Nanobody design against a Bacillus SCP2 domain protein

The target is an SCP2 sterol-binding domain-containing protein from Bacillus, and the sequence used may cover just one domain. The site spans several strands and the loops beside them, with helical residues at its edge. All structures and binding effects here are computed, and none has been measured.

Target sequence: MSIFEPFIVSFNQKSHLHSLVRHAPLQVCIDTEKGVYFLSIENEVAHAPQQLNSINEGSDTVTISTSYNSALELLYGKIKLREAQTQQLLTISGSLRATLLLEAILFLAKPDEQCA

Starting nanobody (VHH) sequence: QVQLVESGGGLVQAGGSLRLSCAASGYTSSINQMGWFRQAPGKEREGVAAMFLRSGRTLYADSVKGRFTISRDKGKNTVYLQMDSLKPEDTATYYCAAASGVEDFNAFDHWGQGTQVTVSS

The two are predicted to dock like this:
Amino acid sequence: MSIFEPFIVSFNQKSHLHSLVRHAPLQVCIDTEKGVYFLSIENEVAHAPQQLNSINEGSDTVTISTSYNSALELLYGKIKLREAQTQQLLTISGSLRATLLLEAILFLAKPDEQCA
Amino acid sequence: QVQLVESGGGLVQAGGSLRLSCAASGYTSSINQMGWFRQAPGKEREGVAAMFLRSGRTLYADSVKGRFTISRDKGKNTVYLQMDSLKPEDTATYYCAAASGVEDFNAFDHWGQGTQVTVSS
């Protein structure tokens, strides 16, 4: 089960956010002590692949390294991405454009109080 | 800031093996991924293998899956590429790369100078 599932359900239901990614596909990896988790947003749809298809130096892939619990706090909107980076709770690699886009959609599409 | 040093390249006959090493030094605390890329003359640089450093999860290009293995020393930012069953098509300059920051264009923002691997038939 992917830690991205609550976010994926929320994002895909919030159609007003899909224009943010219409021409900006996004791939994310979160590396934790419990495993690595993948998110792909293509054609305005989010899903959680088992792995990325290739190793590309020029892709819009954002890689986050953090603890499992910090990853959950990020995905439930308890802390913003760059705020967590400033507090040294995680490291980020990727393009600035993709990182800023990811921060926006994680915050705007955070799951509501139904969370689990 | 981050310095990457490759070693282990050389000349080998088809079917042979080589082991490449890459040591990262400097401000390594932000490195979250390390990998190997290669470039043959006249071709675009392509990813070969990568490792996520917190989990140890690995990724491979289809062309090397089952023949190449990326690994690391415990507690260090040193990665290895074990290359078995080498083919003439594997001839290239091999680069170590690390992902440690936010850049406009690339996930991998630190690169070594490369080491030549030549596979003779």

Numbering is sequential along each chain and follows no antibody scheme. Every swap is in the nanobody, and each mutant is compared with the parent sequence, meaning the best design so far.

1. Problem: What does G101P do in the CDR3 loop? Solution: It brings a predicted loss. The binder's Gly101 makes a backbone hydrogen bond with target Gly94, whereas the mutant has no reliable pose. Proline lacks an amide hydrogen and restricts the backbone, either of which could upset that pairing.

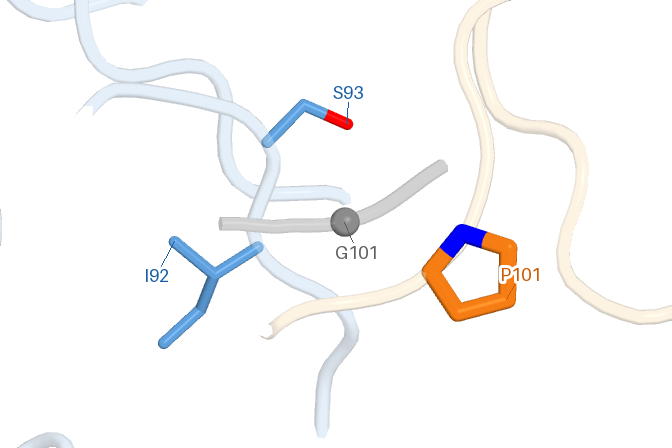
G101P near target Ile92 and Ser93, with the old side chain gray, the new one orange and target residues blue. Each close-up shows one of several predicted models, with close polar atoms joined by dashes; the text counts only contacts that most of the models share.

2. Problem: How does S55T in CDR2 fare? Solution: The mutant is expected to be a much weaker binder. Ser55 hydrogen-bonds to target Asp31 through both backbone and side chain, and rests on target Gly35. Threonine keeps the hydroxyl, yet the complex cannot be modelled with confidence, suggesting little room for an extra methyl.

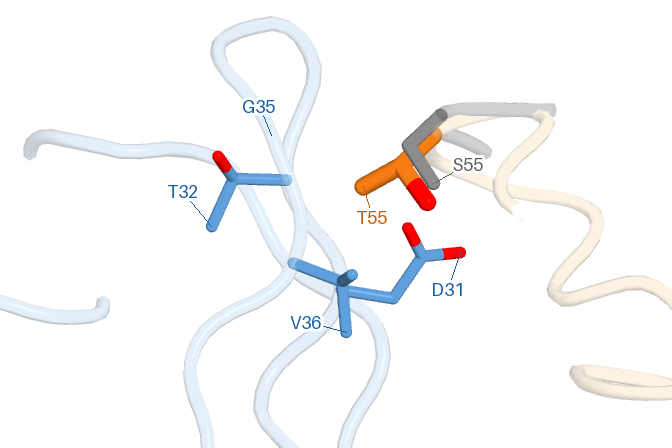
S55T overlaid on the parent's pose, beside target Asp31, Gly35 and Val36.

3. Problem: What follows from S30Y in CDR1 with R54M and S55Q in CDR2? Solution: A large predicted loss follows, with no dependable pose. Ser30 only grazes target Thr91, but Arg54 hydrogen-bonds to target Asp31, Ser65 and Thr66. Methionine cannot replace arginine's polar tip, and glutamine may crowd Ser55's spot, though no swap is isolated.

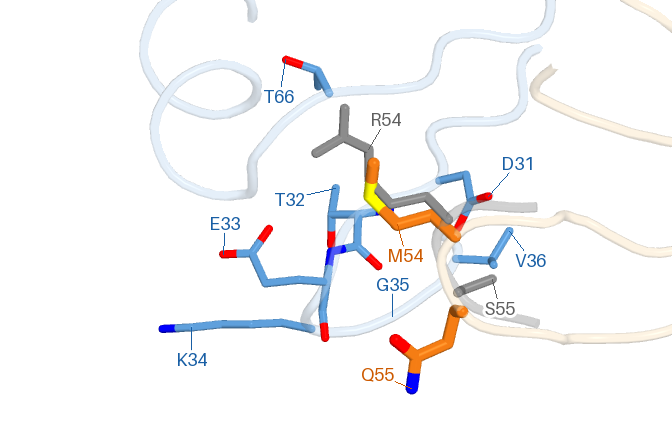
R54M and S55Q near target Asp31, Thr32, Gly35 and Thr66.

4. Problem: What happens with F52H in CDR2? Solution: The mutant is far inferior by the score. Phe52 lies against target Cys29, Asp31, Val36, Phe38 and Thr63. With histidine the placement becomes uncertain, probably because a smaller, polar ring suits this largely hydrophobic patch poorly.

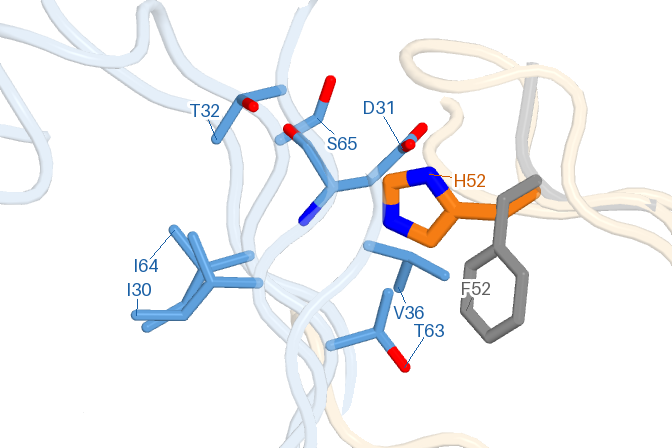
F52H superimposed on the parent's pose, near target Asp31, Val36 and Thr63.

5. Problem: How does G101S in CDR3 compare? Solution: It gives a predicted gain and enters the parent sequence. Serine keeps glycine's backbone hydrogen bond with target Gly94, so the contacts do not explain the improvement. A less flexible loop is one possibility.

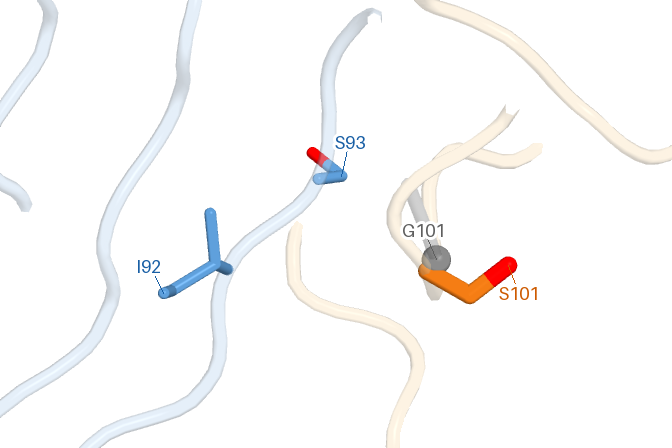
G101S beside target Ile92 and Ser93.

6. Problem: What comes of R54T in CDR2 with A107Y and F108A in CDR3? Solution: This mutant is expected to bind far more weakly and has no trustworthy pose. Threonine is probably too short for Arg54's bonds to target Ser65 and Thr66. Ala107 and Phe108 both touch target Glu57 in the parent sequence, so that contact may suffer too. The effects cannot be separated here.

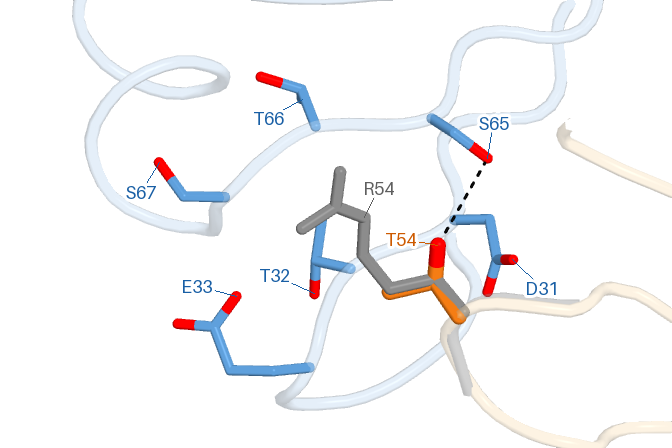
R54T near target Asp31, Ser65 and Thr66.

7. Problem: What is the effect of A50W and S55R in CDR2 plus V102Y in CDR3? Solution: The predicted loss is large, and the pose is unresolved. Ala50 touches target Ile55, the binder's Ser55 bonds to target Asp31, and Val102 meets target Ile92, Leu96 and Thr99. All three replacements are much bulkier, so crowding is plausible at any of them.

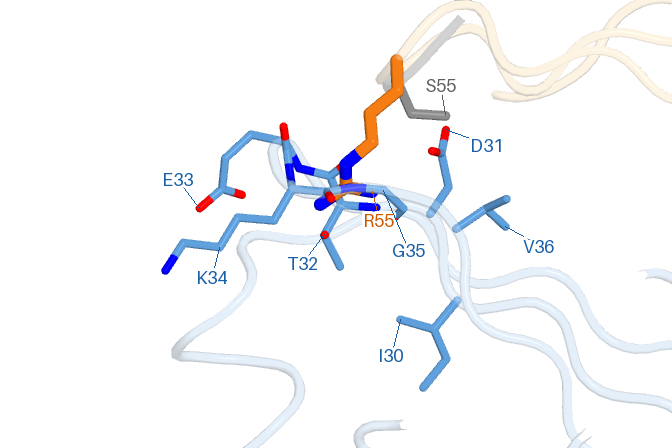
S55R placed on the parent's pose, near target Asp31, Gly35 and Val36.

8. Problem: How do V102A, D104T and F108Q in CDR3 perform together? Solution: They are far inferior by the score, and yield no convincing complex. Alanine shortens the side chain facing target Leu96, and glutamine removes the ring against target Glu57. Asp104 only brushes target Ser95 and Leu96. Reduced packing may matter, but no single swap can be blamed.

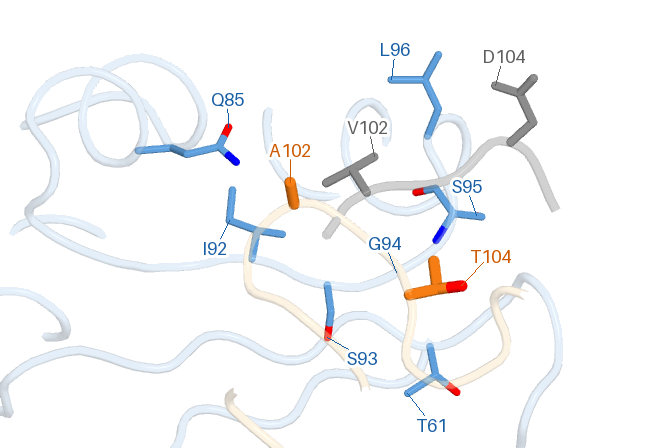
V102A and D104T overlaid on the parent's pose, near target Ile92, Ser95 and Leu96.

9. Problem: What does F52W do in CDR2? Solution: It causes a large predicted loss. Tryptophan keeps most of phenylalanine's partners but trades target Thr63 for Leu52. The binder's Asn32 loses hydrogen bonds to target Thr63 and Ser93, and its Ser101 loses the bond with target Gly94. Despite new contacts with target Asn56 and Glu57, the larger ring seems to pull the nanobody out of register.

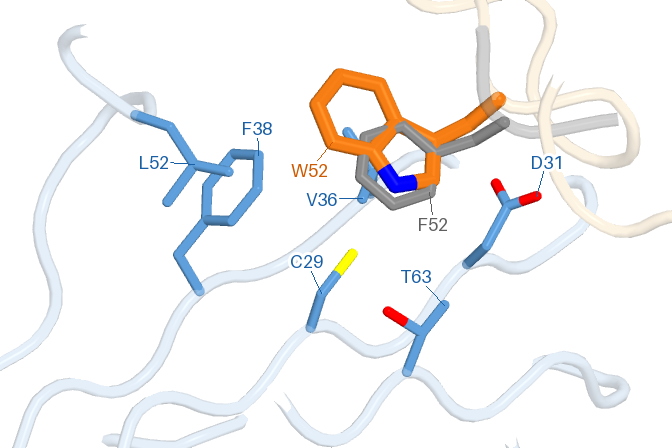
F52W among target Cys29, Val36, Phe38, Leu52 and Thr63.

10. Problem: How does S100R in CDR3 turn out? Solution: A much weaker binder is expected. Ser100 makes only glancing contact with target Ile92 and Ser93, and the arginine mutant cannot be placed reliably. Such light contacts explain little, although a long, charged side chain could disturb the loop.

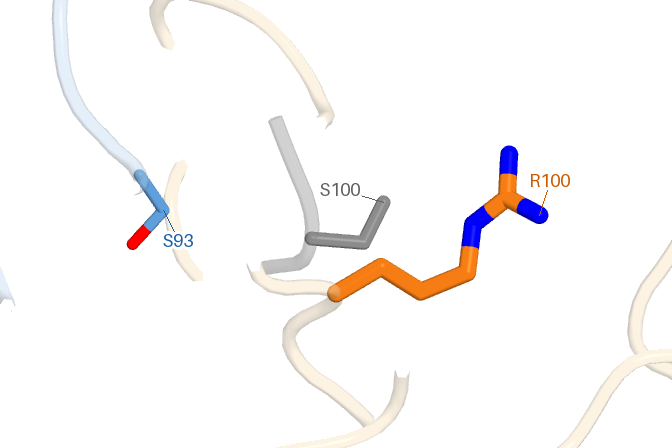
S100R next to target Ser93.

11. Problem: What results from S101P, F105Y and N106F in CDR3? Solution: The result is a large predicted loss without a credible pose. Phe105 and Asn106 merely skim the target loops around Gly58 and Ser95, while Ser101 bonds to target Gly94. Proline is a suspect given mutant 1, but the other swaps may contribute.

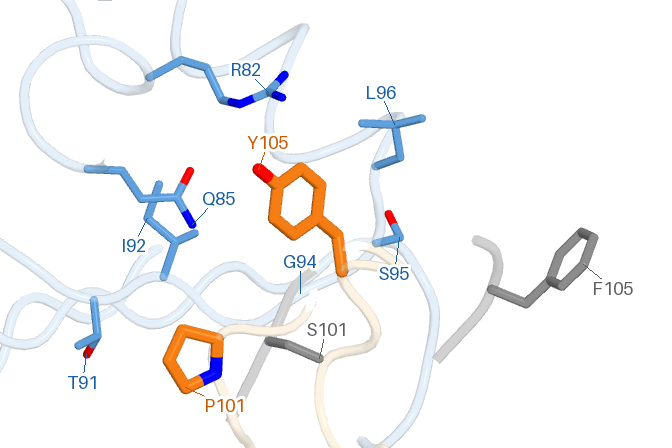
F105Y and S101P superimposed on the parent's pose, near target Ile92, Gly94 and Ser95.

12. Problem: What does A107Y in CDR3 do alone? Solution: It is superior by the score and is carried forward. Alanine touches target Glu57 and pairs with its backbone. Tyrosine gives up that bond but spreads across target Glu57, Thr61, Val62, Thr63 and Ser93, hydrogen-bonding to Thr63. The binder's Ala99 and Ser100 gain backbone bonds to target Ser93, while its Asn32 loses the bond to Thr63 and its Trp111 leaves Glu57. Broader coverage of the strands probably outweighs these losses, and mutant 6's trouble now seems to involve R54T or F108A.

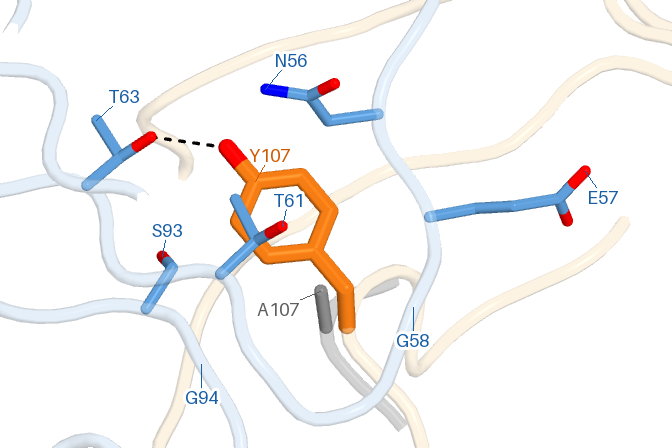
A107Y near target Glu57, Thr61, Thr63 and Ser93.

13. Problem: What is the effect of V102T in CDR3? Solution: Predicted binding is about unchanged, and the parent sequence stays. Valine packs against target Ile92, Leu96 and Thr99, whereas the more polar threonine only grazes Ile92 and Gly94. Backbone bonds from Ser101 to target Gly94 and from Glu103 to target Leu96 also disappear. The contacts do not explain why this costs so little.

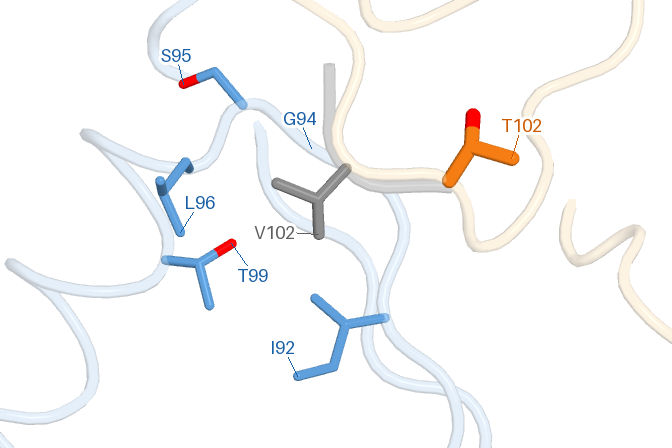
V102T beside target Ile92, Gly94, Leu96 and Thr99.

14. Problem: How does S101H in CDR3 compare? Solution: It is roughly level by the score, so serine remains. Histidine preserves the backbone bond with target Gly94, and the binder's Phe105 picks up target Arg97. Position 101 appears to work mainly through its backbone, leaving latitude in side-chain size.

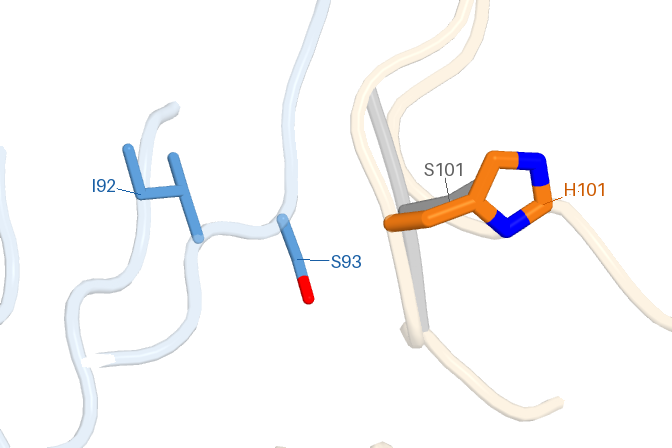
S101H near target Ile92 and Ser93.

15. Problem: What happens with F52Y and L53H in CDR2 plus A99Y in CDR3? Solution: The mutant is expected to be a far weaker binder. His53 keeps the backbone bond to target Asp31, but Tyr52 loses target Thr63, and Tyr99 lacks alanine's backbone bond to target Ser93. Ser101 also parts from target Gly94, and Val102 from target Ile92 and Leu96. Added bulk may displace CDR3, though the responsible swap is unknown.

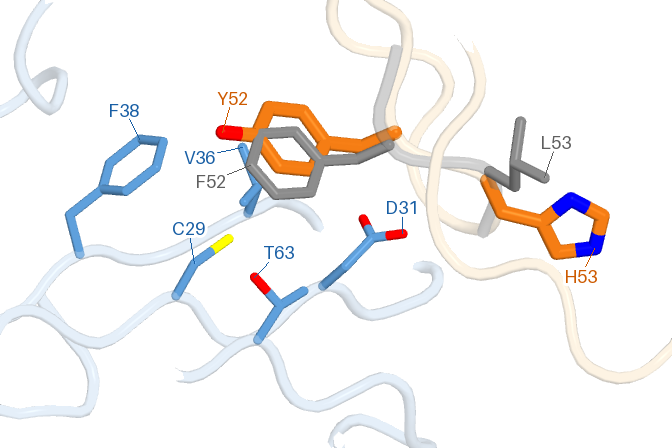
F52Y and L53H near target Cys29, Asp31, Val36 and Phe38.

16. Problem: How do A50W in CDR2 and E103Y and Y107V in CDR3 fare together? Solution: They produce a large predicted loss. Trp50 adds target Ser54 to its contact with Ile55. Tyr103 reaches target Gln85, Leu96 and Thr99 but lacks Glu103's backbone bonds to target Gly94 and Leu96. Val107 retains only target Thr61 and Ser93. Binder residues 53, 99 and 101 also lose backbone bonds, so the new contacts apparently cannot offset the combined disruption.

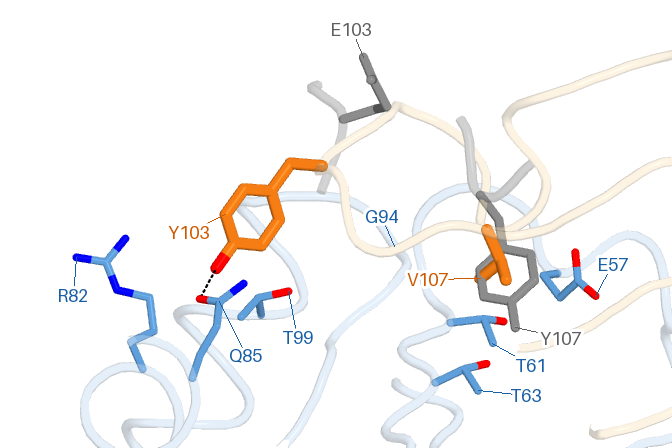
Y107V and E103Y near target Thr61, Thr63, Gln85 and Thr99.

17. Problem: What does R57I do in CDR2? Solution: It is far inferior by the score. Arg57 leans on target Val36, which might seem a natural partner for isoleucine, yet no reliable pose emerges. That contact does not explain the loss. Branching near the backbone or lost polarity may be unwelcome here.

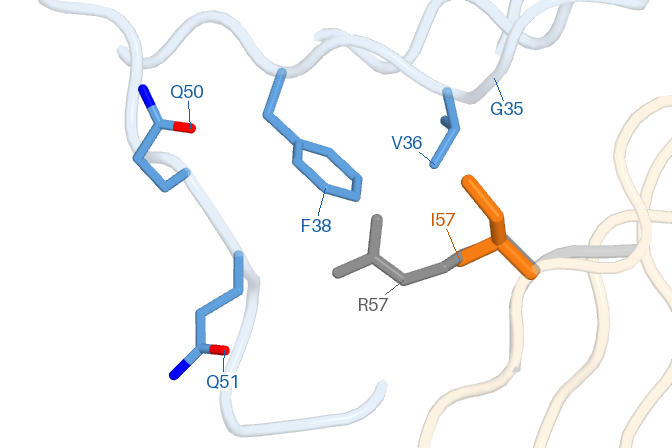
R57I overlaid on the parent's pose, near target Val36, Phe38 and Gln50.

18. Problem: What follows from Y107F in CDR3? Solution: A much weaker binder is predicted. Phenylalanine still covers target Glu57, Thr61, Thr63 and Ser93, and touches Gly94 in place of Val62, but it cannot hydrogen-bond to Thr63. Since only the hydroxyl is removed, that bond is probably central to tyrosine's value.

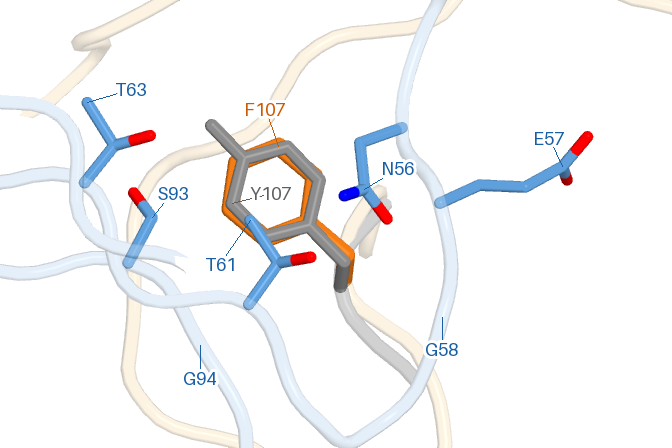
Y107F near target Glu57, Thr61, Thr63 and Ser93.

19. Problem: What comes of L53I and R57H in CDR2 with F105T in CDR3? Solution: Together they give a predicted gain, and all three are kept. Ile53 retains the backbone bond to target Asp31, His57 rests on target Val36 as arginine does, and Thr105, like phenylalanine, only skims target Ser59 and Ser95. These unchanged contacts do not explain the gain, and no swap can be credited individually.

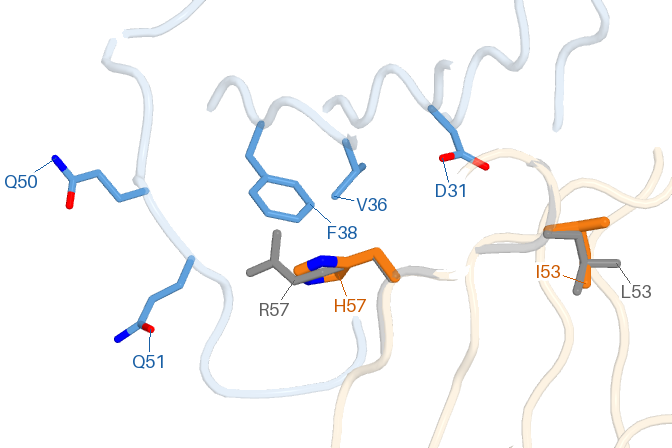
R57H and L53I near target Asp31, Val36 and Phe38.

Mutant 19 is the best design overall, carrying L53I, R57H, G101S, F105T and A107Y. Its interface is modelled with confidence, and it is expected to be a much stronger binder than the starting nanobody.

Final sequence: QVQLVESGGGLVQAGGSLRLSCAASGYTSSINQMGWFRQAPGKEREGVAAMFIRSGHTLYADSVKGRFTISRDKGKNTVYLQMDSLKPEDTATYYCAAASSVEDTNYFDHWGQGTQVTVSS

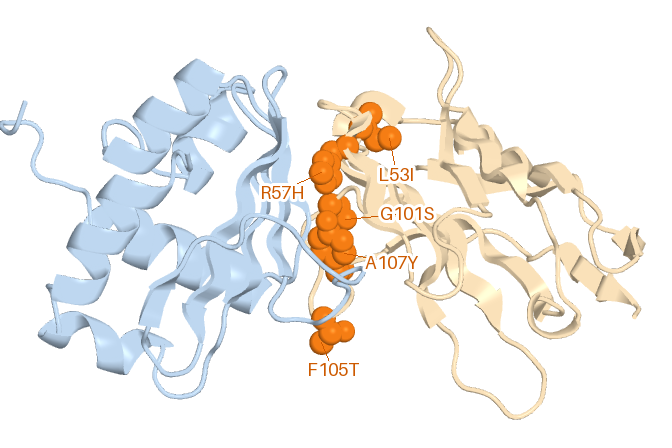
The whole final complex, with the target pale blue, the binder pale orange and side chains that differ from the start as orange spheres.

In CDR2, the predictions favor Phe52 on the target's Cys29, Val36 and Phe38 patch, a small Ser55 bonding to target Asp31, and a long, polar Arg54 reaching target Ser65 and Thr66, although position 54 is only varied alongside others. Histidine or arginine suits position 57, against target Val36.

In CDR3, they favor Tyr107, with its ring across the strands and its hydroxyl on target Thr63, and a backbone at positions 99 to 103 that can hydrogen-bond along target Ser93, Gly94 and Leu96. Serine or histidine serves at 101, and valine or threonine at 102. The modelled interface also retains the binder's Asn32 on target Thr91 and Ser93 and its framework Arg45 in a salt bridge with target Glu57, neither of which is varied.

The predictions argue against a polar or larger ring at 52, extra bulk at 55, isoleucine at 57, arginine at 100, proline at 101 and removal of the hydroxyl at 107.